Client: Which surface of the target does this minibinder cover? The target is a DUF6933 domain-containing protein from Bacillota, and the binder has 81 residues.

Target sequence: MFIECTKKCSEAMKIKTNDVVPMKREPFYEWHANLFMFDRRKGVILMNNQTRYCIVLYGLKAEHFKKFESIVLSAIRETFLAEGFSENKVDTYMDNCGEVIYTKTHDRSILSQISEFLISITWEIEEFIPNDHLNLIELNRWVGNNLMCGTLGYAHPIDLLNKEMSKIEA

Starting binder: MSPEEAFRRSAYLYNNNPDYRSFAIKQVRHFLGKQYGEEAVANLTDDQLLIELTKFLSNASPEIYEKYVKRLKVIIFLYED

Predicted complex (target, then binder):
Amino acid sequence: MFIECTKKCSEAMKIKTNDVVPMKREPFYEWHANLFMFDRRKGVILMNNQTRYCIVLYGLKAEHFKKFESIVLSAIRETFLAEGFSENKVDTYMDNCGEVIYTKTHDRSILSQISEFLISITWEIEEFIPNDHLNLIELNRWVGNNLMCGTLGYAHPIDLLNKEMSKIEA
Amino acid sequence: MSPEEAFRRSAYLYNNNPDYRSFAIKQVRHFLGKQYGEEAVANLTDDQLLIELTKFLSNASPEIYEKYVKRLKVIIFLYED
Repeated sequence: MFIECTKKCSEAMKIKTNDVVPMKREPFYEWHANLFMFDRRKGVILMNNQTRYCIVLYGLKAEHFKKFESIVLSAIRETFLAEGFSENKVDTYMDNCGEVIYTKTHDRSILSQISEFLISITWEIEEFIPNDHLNLIELNRWVGNNLMCGTLGYAHPIDLLNKEMSKIEA
Repeated sequence: MSPEEAFRRSAYLYNNNPDYRSFAIKQVRHFLGKQYGEEAVANLTDDQLLIELTKFLSNASPEIYEKYVKRLKVIIFLYED
């Protein structure tokens, strides 16, 4: 799995990004990640390169950035299960992701889409906090069902996610 | 960060960062669209949006004013180095 980090995001994790550029892009197994601040707390938004489906993590502290990989993998699994995908399909998706590799961002249009989604997300997030979990699963589902990608033919992220997950044989 | 500081930093970015300027206008249009309806703000120019924002915030409740400033801080953070 490629996690494409902005400079702010990689600095919060205290990591150096890998300079590897994949020979062939597999966008369903690639995510852009950016750091945001809301109400004096750190959050990370991950956006899938193929579907624009978002995972919003909120209330991250230094200890969470030290184990960011495990938090992200758990968040993707939990959210996809909450969307109603079978355990077998979600396990197959996670297996197909492979090793997590942190790189620089490559696509300014996806970064712009993250910023545009954050306009709406910052107004909706207060309905989902305070929360006992870093992963705002119900906010993630709201985003996937309610926000639209004009560049993708006015599809909701959940529609594109359903399409890609239907291709997985499990 | 105080509201005064947030507006000062936003003004600096607006005048010096074209990507921030474009994004800040989208946020203002989104906010005023929630207040007045999307059709009322769809055809406003950038300058008209800033005028309407100033009018709206000058008469806003402290709660609404603070909600706007909270979101303003988000976009400042995204675009500051």

Consultant: It covers a helical face carrying the target's I119, T122 and W123, plus a neighboring strand around F36 and F38, mainly using its second and fourth helices. All structures and binding outcomes here are computed, not measured. Each step mutates the baseline, meaning the best design so far.

Client: Would K to P at position 26 with E to D at position 80 be a step backward?

Consultant: Yes, predicted binding worsens greatly. The binder's D80 keeps the backbone hydrogen bond to target K8, but P26 loses the salt bridge to target E116, and binder K70 loses its bridge to target D39. Proline may also distort the second helix.

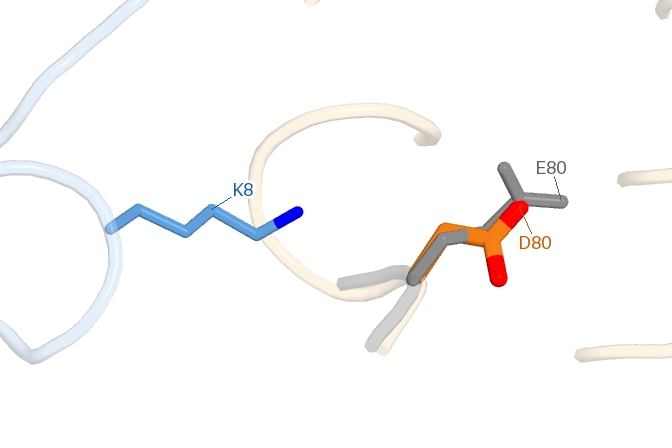
E to D at position 80 near target K8, with the old side chain gray, the new one orange and target residues blue. The close-ups each come from a single predicted structure, whose polar contacts are dashed; the text counts only contacts that most of the models share.

Client: Does R to H at position 71 tend to improve or spoil binding?

Consultant: It is predicted to spoil it badly. Arginine touches the target's F38, T122 and W123 and forms a salt bridge with E126. Histidine meets target I119 and W123 and hydrogen-bonds to T122, but loses F38 and E126, probably because it is shorter and mostly uncharged.

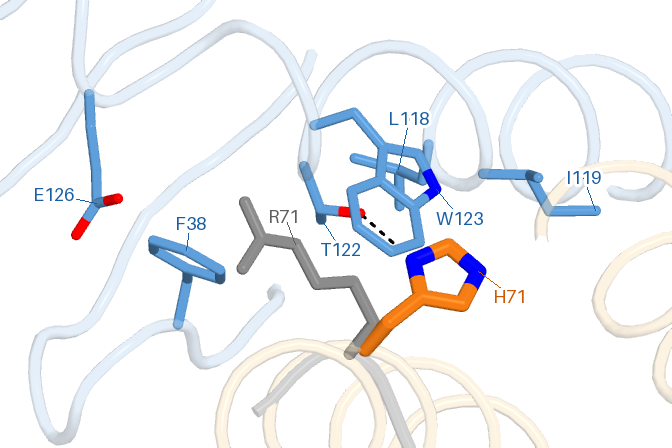
R to H at position 71, with target F38, I119, T122, W123 and E126.

Client: Hypothetically, would V to T at position 74 make binding worse or better?

Consultant: Neither, in the model, so valine stays. It rests against the target's F38 and T122. Threonine, similar in size, keeps T122 and trades F38 for a hydrogen bond to the backbone of target M37, while binder K34 gains a salt bridge to target E124. These changes may cancel out.

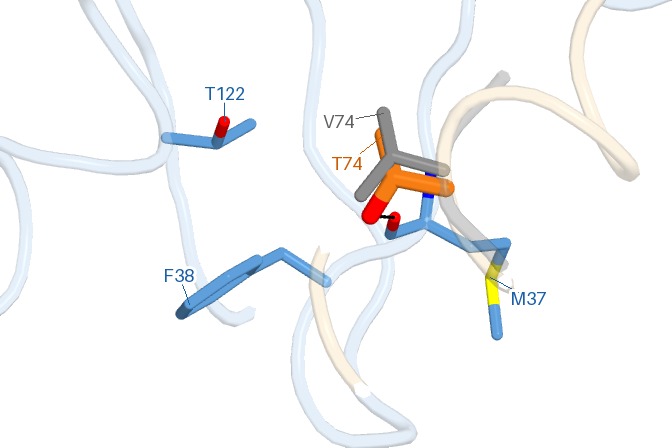
V to T at position 74, with target M37, F38 and T122.

Client: Would K to D at position 70 with L to F at position 78 set the binder back?

Consultant: Yes, computed binding falls sharply. Phenylalanine keeps leucine's contact with target L118 and adds N34, I114 and S115. Aspartate, however, loses lysine's packing on target F38 and its salt bridges to D39 and E126. An acid facing two acids is a plausible cause, though this step doesn't separate the mutations.

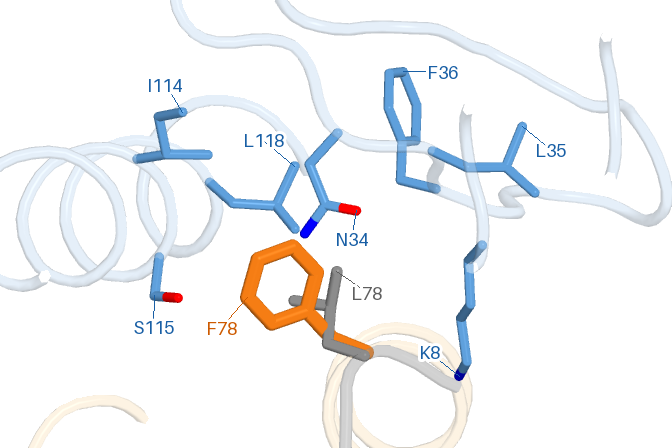
L to F at position 78, with target N34, I114, S115 and L118.

Client: Is binding improved or spoiled by K to L at position 26, K to E at 67, K to L at 70 and E to R at 80?

Consultant: Severely spoiled, the prediction says. No reliable bound arrangement emerges, so the new contacts are unknown. The lysines being replaced reach the target's W123 and its acidic D39, E116 and E126, which suggests that lost charge pairing contributes.

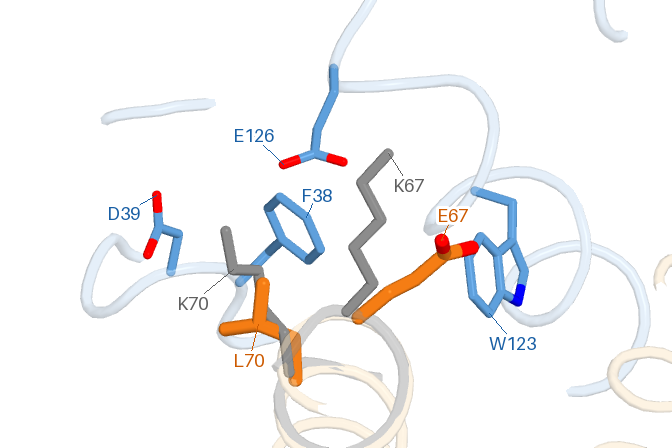
K to L at position 70 and K to E at 67, laid onto the earlier design's pose beside target F38, D39, W123 and E126.

Client: Would binding be worse or better with K to Y at position 34, L to M at 78, Y to Q at 79 and E to P at 80?

Consultant: Much worse, as modelled. The binder's Y34 keeps target W123, and M78 keeps target L118 while adding S115. The backbone hydrogen bond to target K8 passes from binder position 80 to 79. Such modest shifts don't explain the drop.

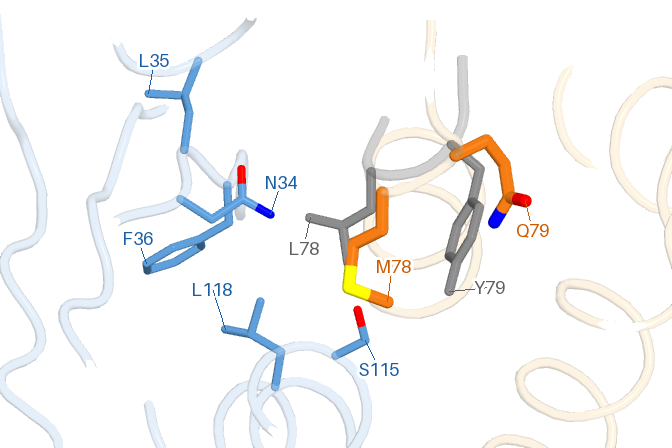
L to M at position 78 and Y to Q at 79, with target F36, S115 and L118.

Client: Would F to I at position 77 be a step backward?

Consultant: Yes, a large one for predicted binding. Phenylalanine lies against the target's K8, L35, F36 and M37. Isoleucine keeps the backbone hydrogen bond to K8 but packs only against M37. The broad ring apparently covers this strand as a smaller, branched side chain cannot.

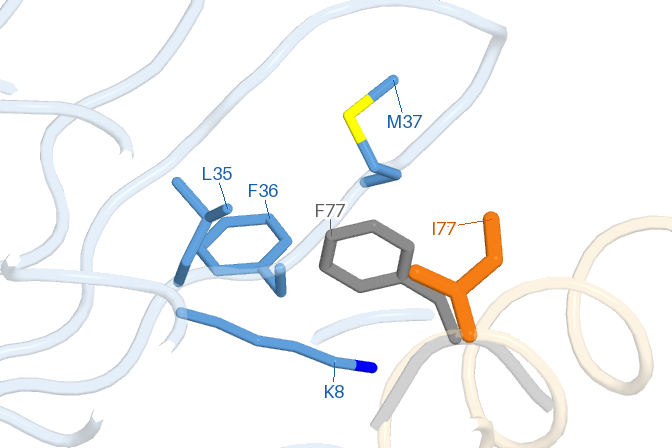
F to I at position 77, with target K8, L35, F36 and M37.

Client: Do S to D at position 22 and S to N at position 61 tend to help or harm binding?

Consultant: They seem to do neither in the model. Neither position makes lasting contact with the target, before or after. The starting design remains the baseline.

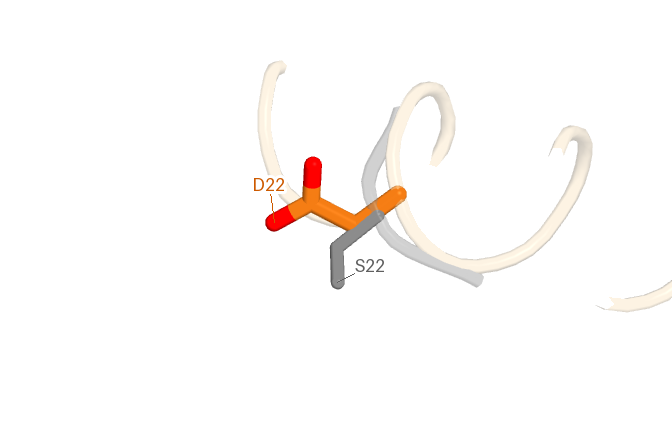
S to D at position 22, with no target residue near enough to draw.

Client: Suppose we make F to N at position 23, K to R at 67, K to R at 70 and Y to T at 79. Worse or better?

Consultant: Expected binding is far worse, and the binder cannot be placed with confidence. The arginines preserve charge, so charge alone seems insufficient. Removing the ring that covers target S115 and I119 may matter, but any of the four could contribute.

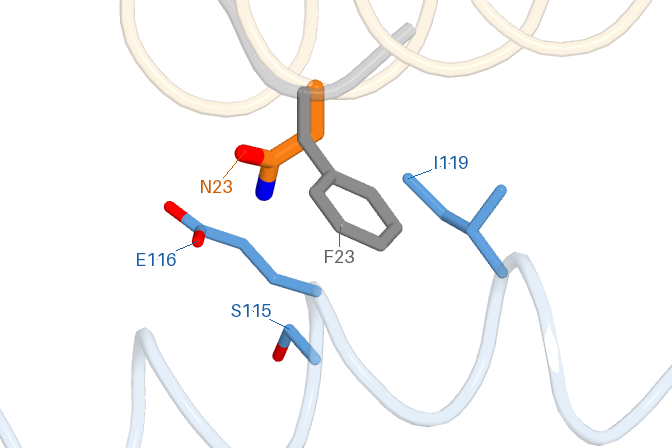
F to N at position 23, laid onto the earlier design's pose beside target S115, E116 and I119.

Client: Would D to F at position 19 with H to F at position 30 set the binder back?

Consultant: No, predicted binding improves, and both enter the baseline. The binder's F19 only grazes target R108, giving up aspartate's salt bridge. Its F30 keeps histidine's contacts with target I119 and W123, though not S120. A less polar ring may suit that hydrophobic pair, but neither mutation is tested alone.

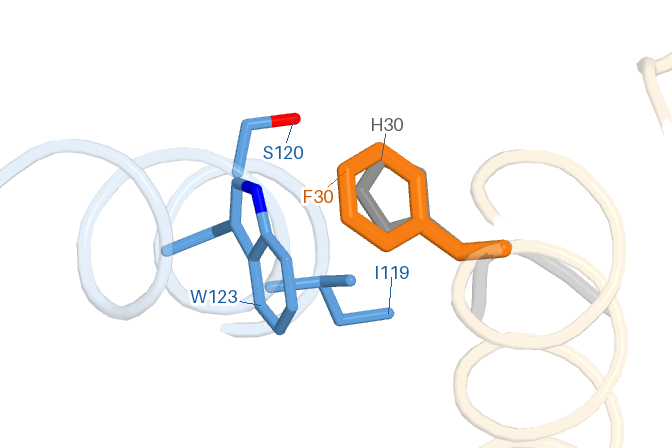
H to F at position 30, with target I119, S120 and W123.

Client: Do F to G at position 23, K to I at 26, F to M at 31 and K to Y at 70 improve or spoil binding?

Consultant: They are computed to spoil it heavily, leaving no trustworthy picture of the complex. The binder gives up rings that meet target I119 and W123, and the lysine that pairs with D39 and E126. Glycine may also loosen the second helix.

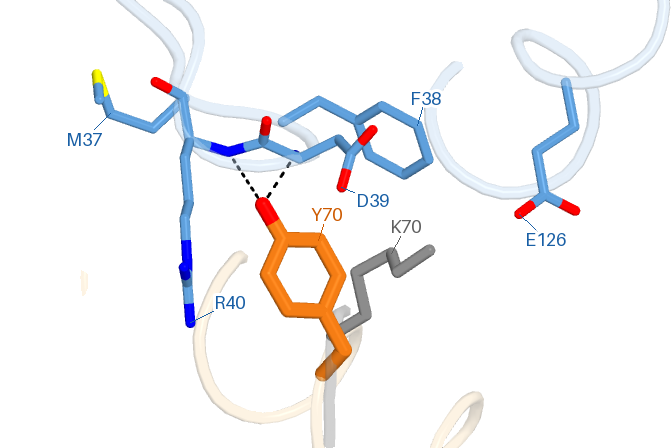
K to Y at position 70, with target F38, D39 and E126.

Client: Hypothetically, would K to Y at position 70 with V to A at position 74 be worse or better?

Consultant: Far worse for predicted binding, with the new contacts uncertain. Both original residues touch target F38. Tyrosine cannot replace lysine's salt bridges, and alanine offers less bulk toward target F38 and T122, so either could be responsible.

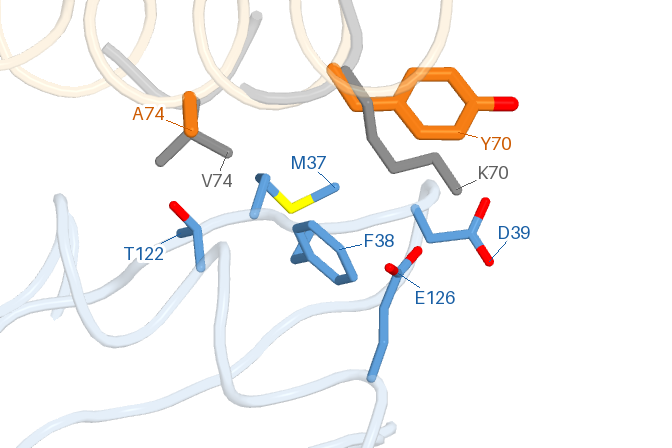
K to Y at position 70 and V to A at 74, with target F38, D39, T122 and E126.

Client: Would we lose ground with Q to M at position 27, K to Y at 34, Q to H at 35 and K to M at 67?

Consultant: Yes, modelled binding worsens greatly. The methionines only brush target I119 and W123, like the residues they replace, while binder positions 34 and 35 lose touch with W123. Less cover on that tryptophan and two fewer positive charges may both count.

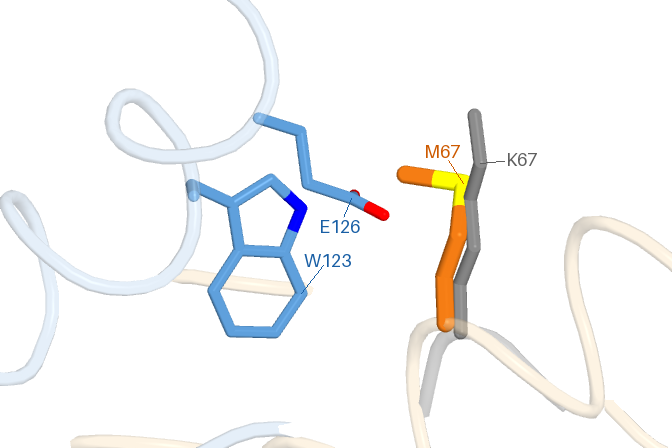
K to M at position 67, with target W123 and E126.

Client: Does Q to F at position 27 tend to improve or spoil binding?

Consultant: It is predicted to improve it, and it joins the baseline. Glutamine scarcely reaches target I119, whereas phenylalanine settles against it, and binder F23 gains contact with target E116. Fuller burial of the hydrophobic I119 is a likely reason.

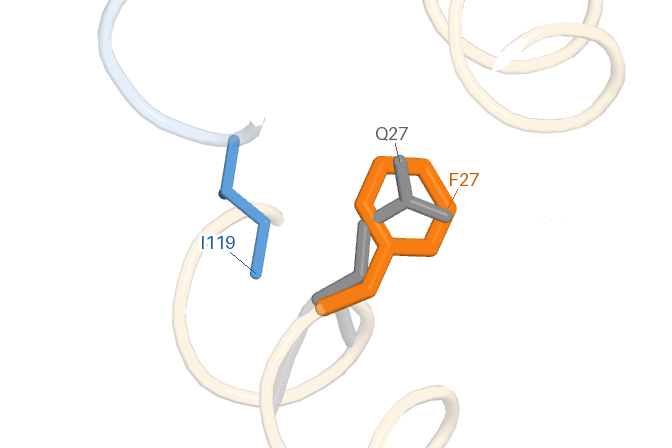
Q to F at position 27, with target I119.

Client: Would binding be worse or better with K to I at position 26, F to W at 27, K to H at 70 and F to W at 77?

Consultant: Much worse, by prediction, and how the variant would sit is unclear. It gives up the lysines that pair with target D39, E116 and E126. The tryptophans may also be too bulky where phenylalanines fit against target I119 and the strand, but these effects cannot be told apart.

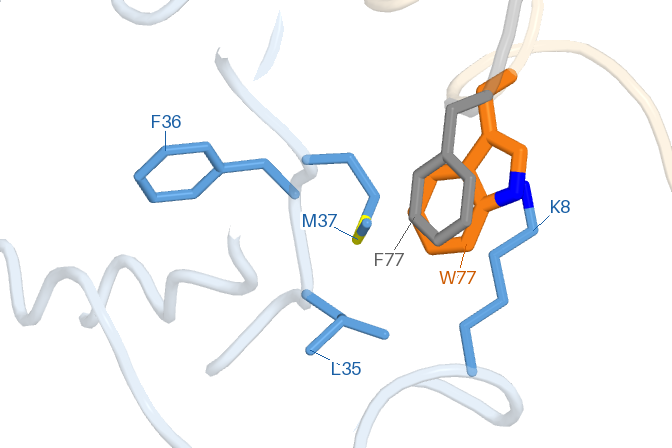
F to W at position 77, with target K8, L35, F36 and M37.

Client: Would S to A at position 10, F to I at 23, F to Q at 27 and Q to L at 35 be a step backward?

Consultant: No, a predicted step forward, and all four enter the baseline. The binder's I23 keeps only target S115, losing E116 and I119. Its restored Q27 now packs against target I119, so a ring there appears dispensable. Binder A10 and L35 make no lasting target contact. Elsewhere, binder L78 gains target F36 and S115, binder Y79 hydrogen-bonds to S115, and binder R71 loses target W123. The fourth helix may sit better, but no single mutation can take the credit.

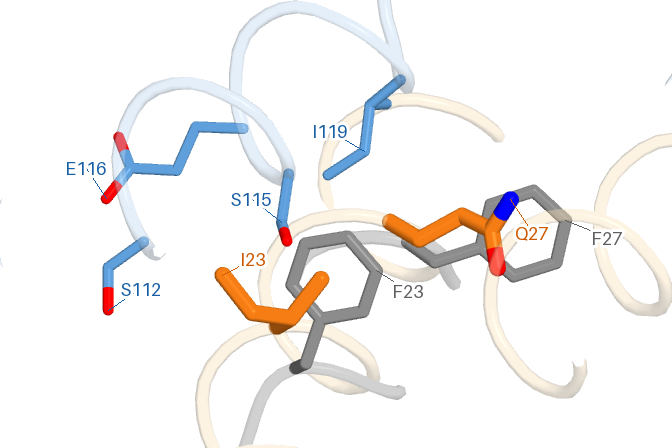
F to I at position 23 and F to Q at 27, with target S112, S115, E116 and I119.

Client: Do F to L at position 19, F to L at 30, V to L at 74 and L to M at 78 tend to improve or spoil binding?

Consultant: They tend to spoil it in the model. Binder L19 loses target R108, L30 loses target W123, L74 trades target F38 and T122 for F36, and M78 loses target F36. Binder R71 also lets go of target T122. These losses seem to outweigh the gains, which include a salt bridge from binder K67 to target E126.

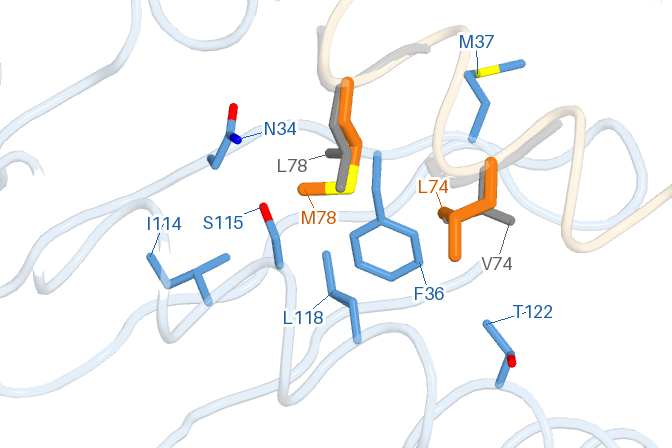
L to M at position 78 and V to L at 74, with target F36, S115, L118 and T122.

Client: Which design comes out best overall?

Consultant: The current baseline, which is predicted to bind far better than the start. It differs by A10, F19, I23, F30 and L35.

Final binder: MSPEEAFRRAAYLYNNNPFYRSIAIKQVRFFLGKLYGEEAVANLTDDQLLIELTKFLSNASPEIYEKYVKRLKVIIFLYED

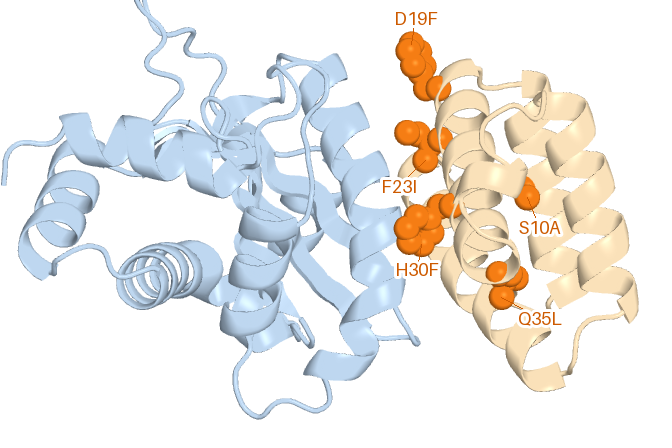
The whole final complex, with the target pale blue, the binder pale orange and the side chains that differ from the start as orange spheres.

Client: What does this target want from a binder?

Consultant: The predictions favor a hydrophobic center edged with positive charge. The clearest evidence is on the binder's fourth helix, where single mutations support arginine at 71, reaching target F38 and E126, and phenylalanine at 77, covering the strand. Position 74 suits a small branched residue, valine or threonine. Lysine at 70, facing target D39 and E126, and leucine at 78, against target L118, also look worth keeping, though they change only alongside other mutations.

On the second helix, the favored designs cover target I119 and W123 through positions 27, 30, 31 and 34, with phenylalanines at 30 and 31, and keep lysine at 26 opposite target E116. The predictions argue against shortening the side chains at 71 or 77 and, less directly, against replacing the interface lysines or putting proline or glycine into the second helix.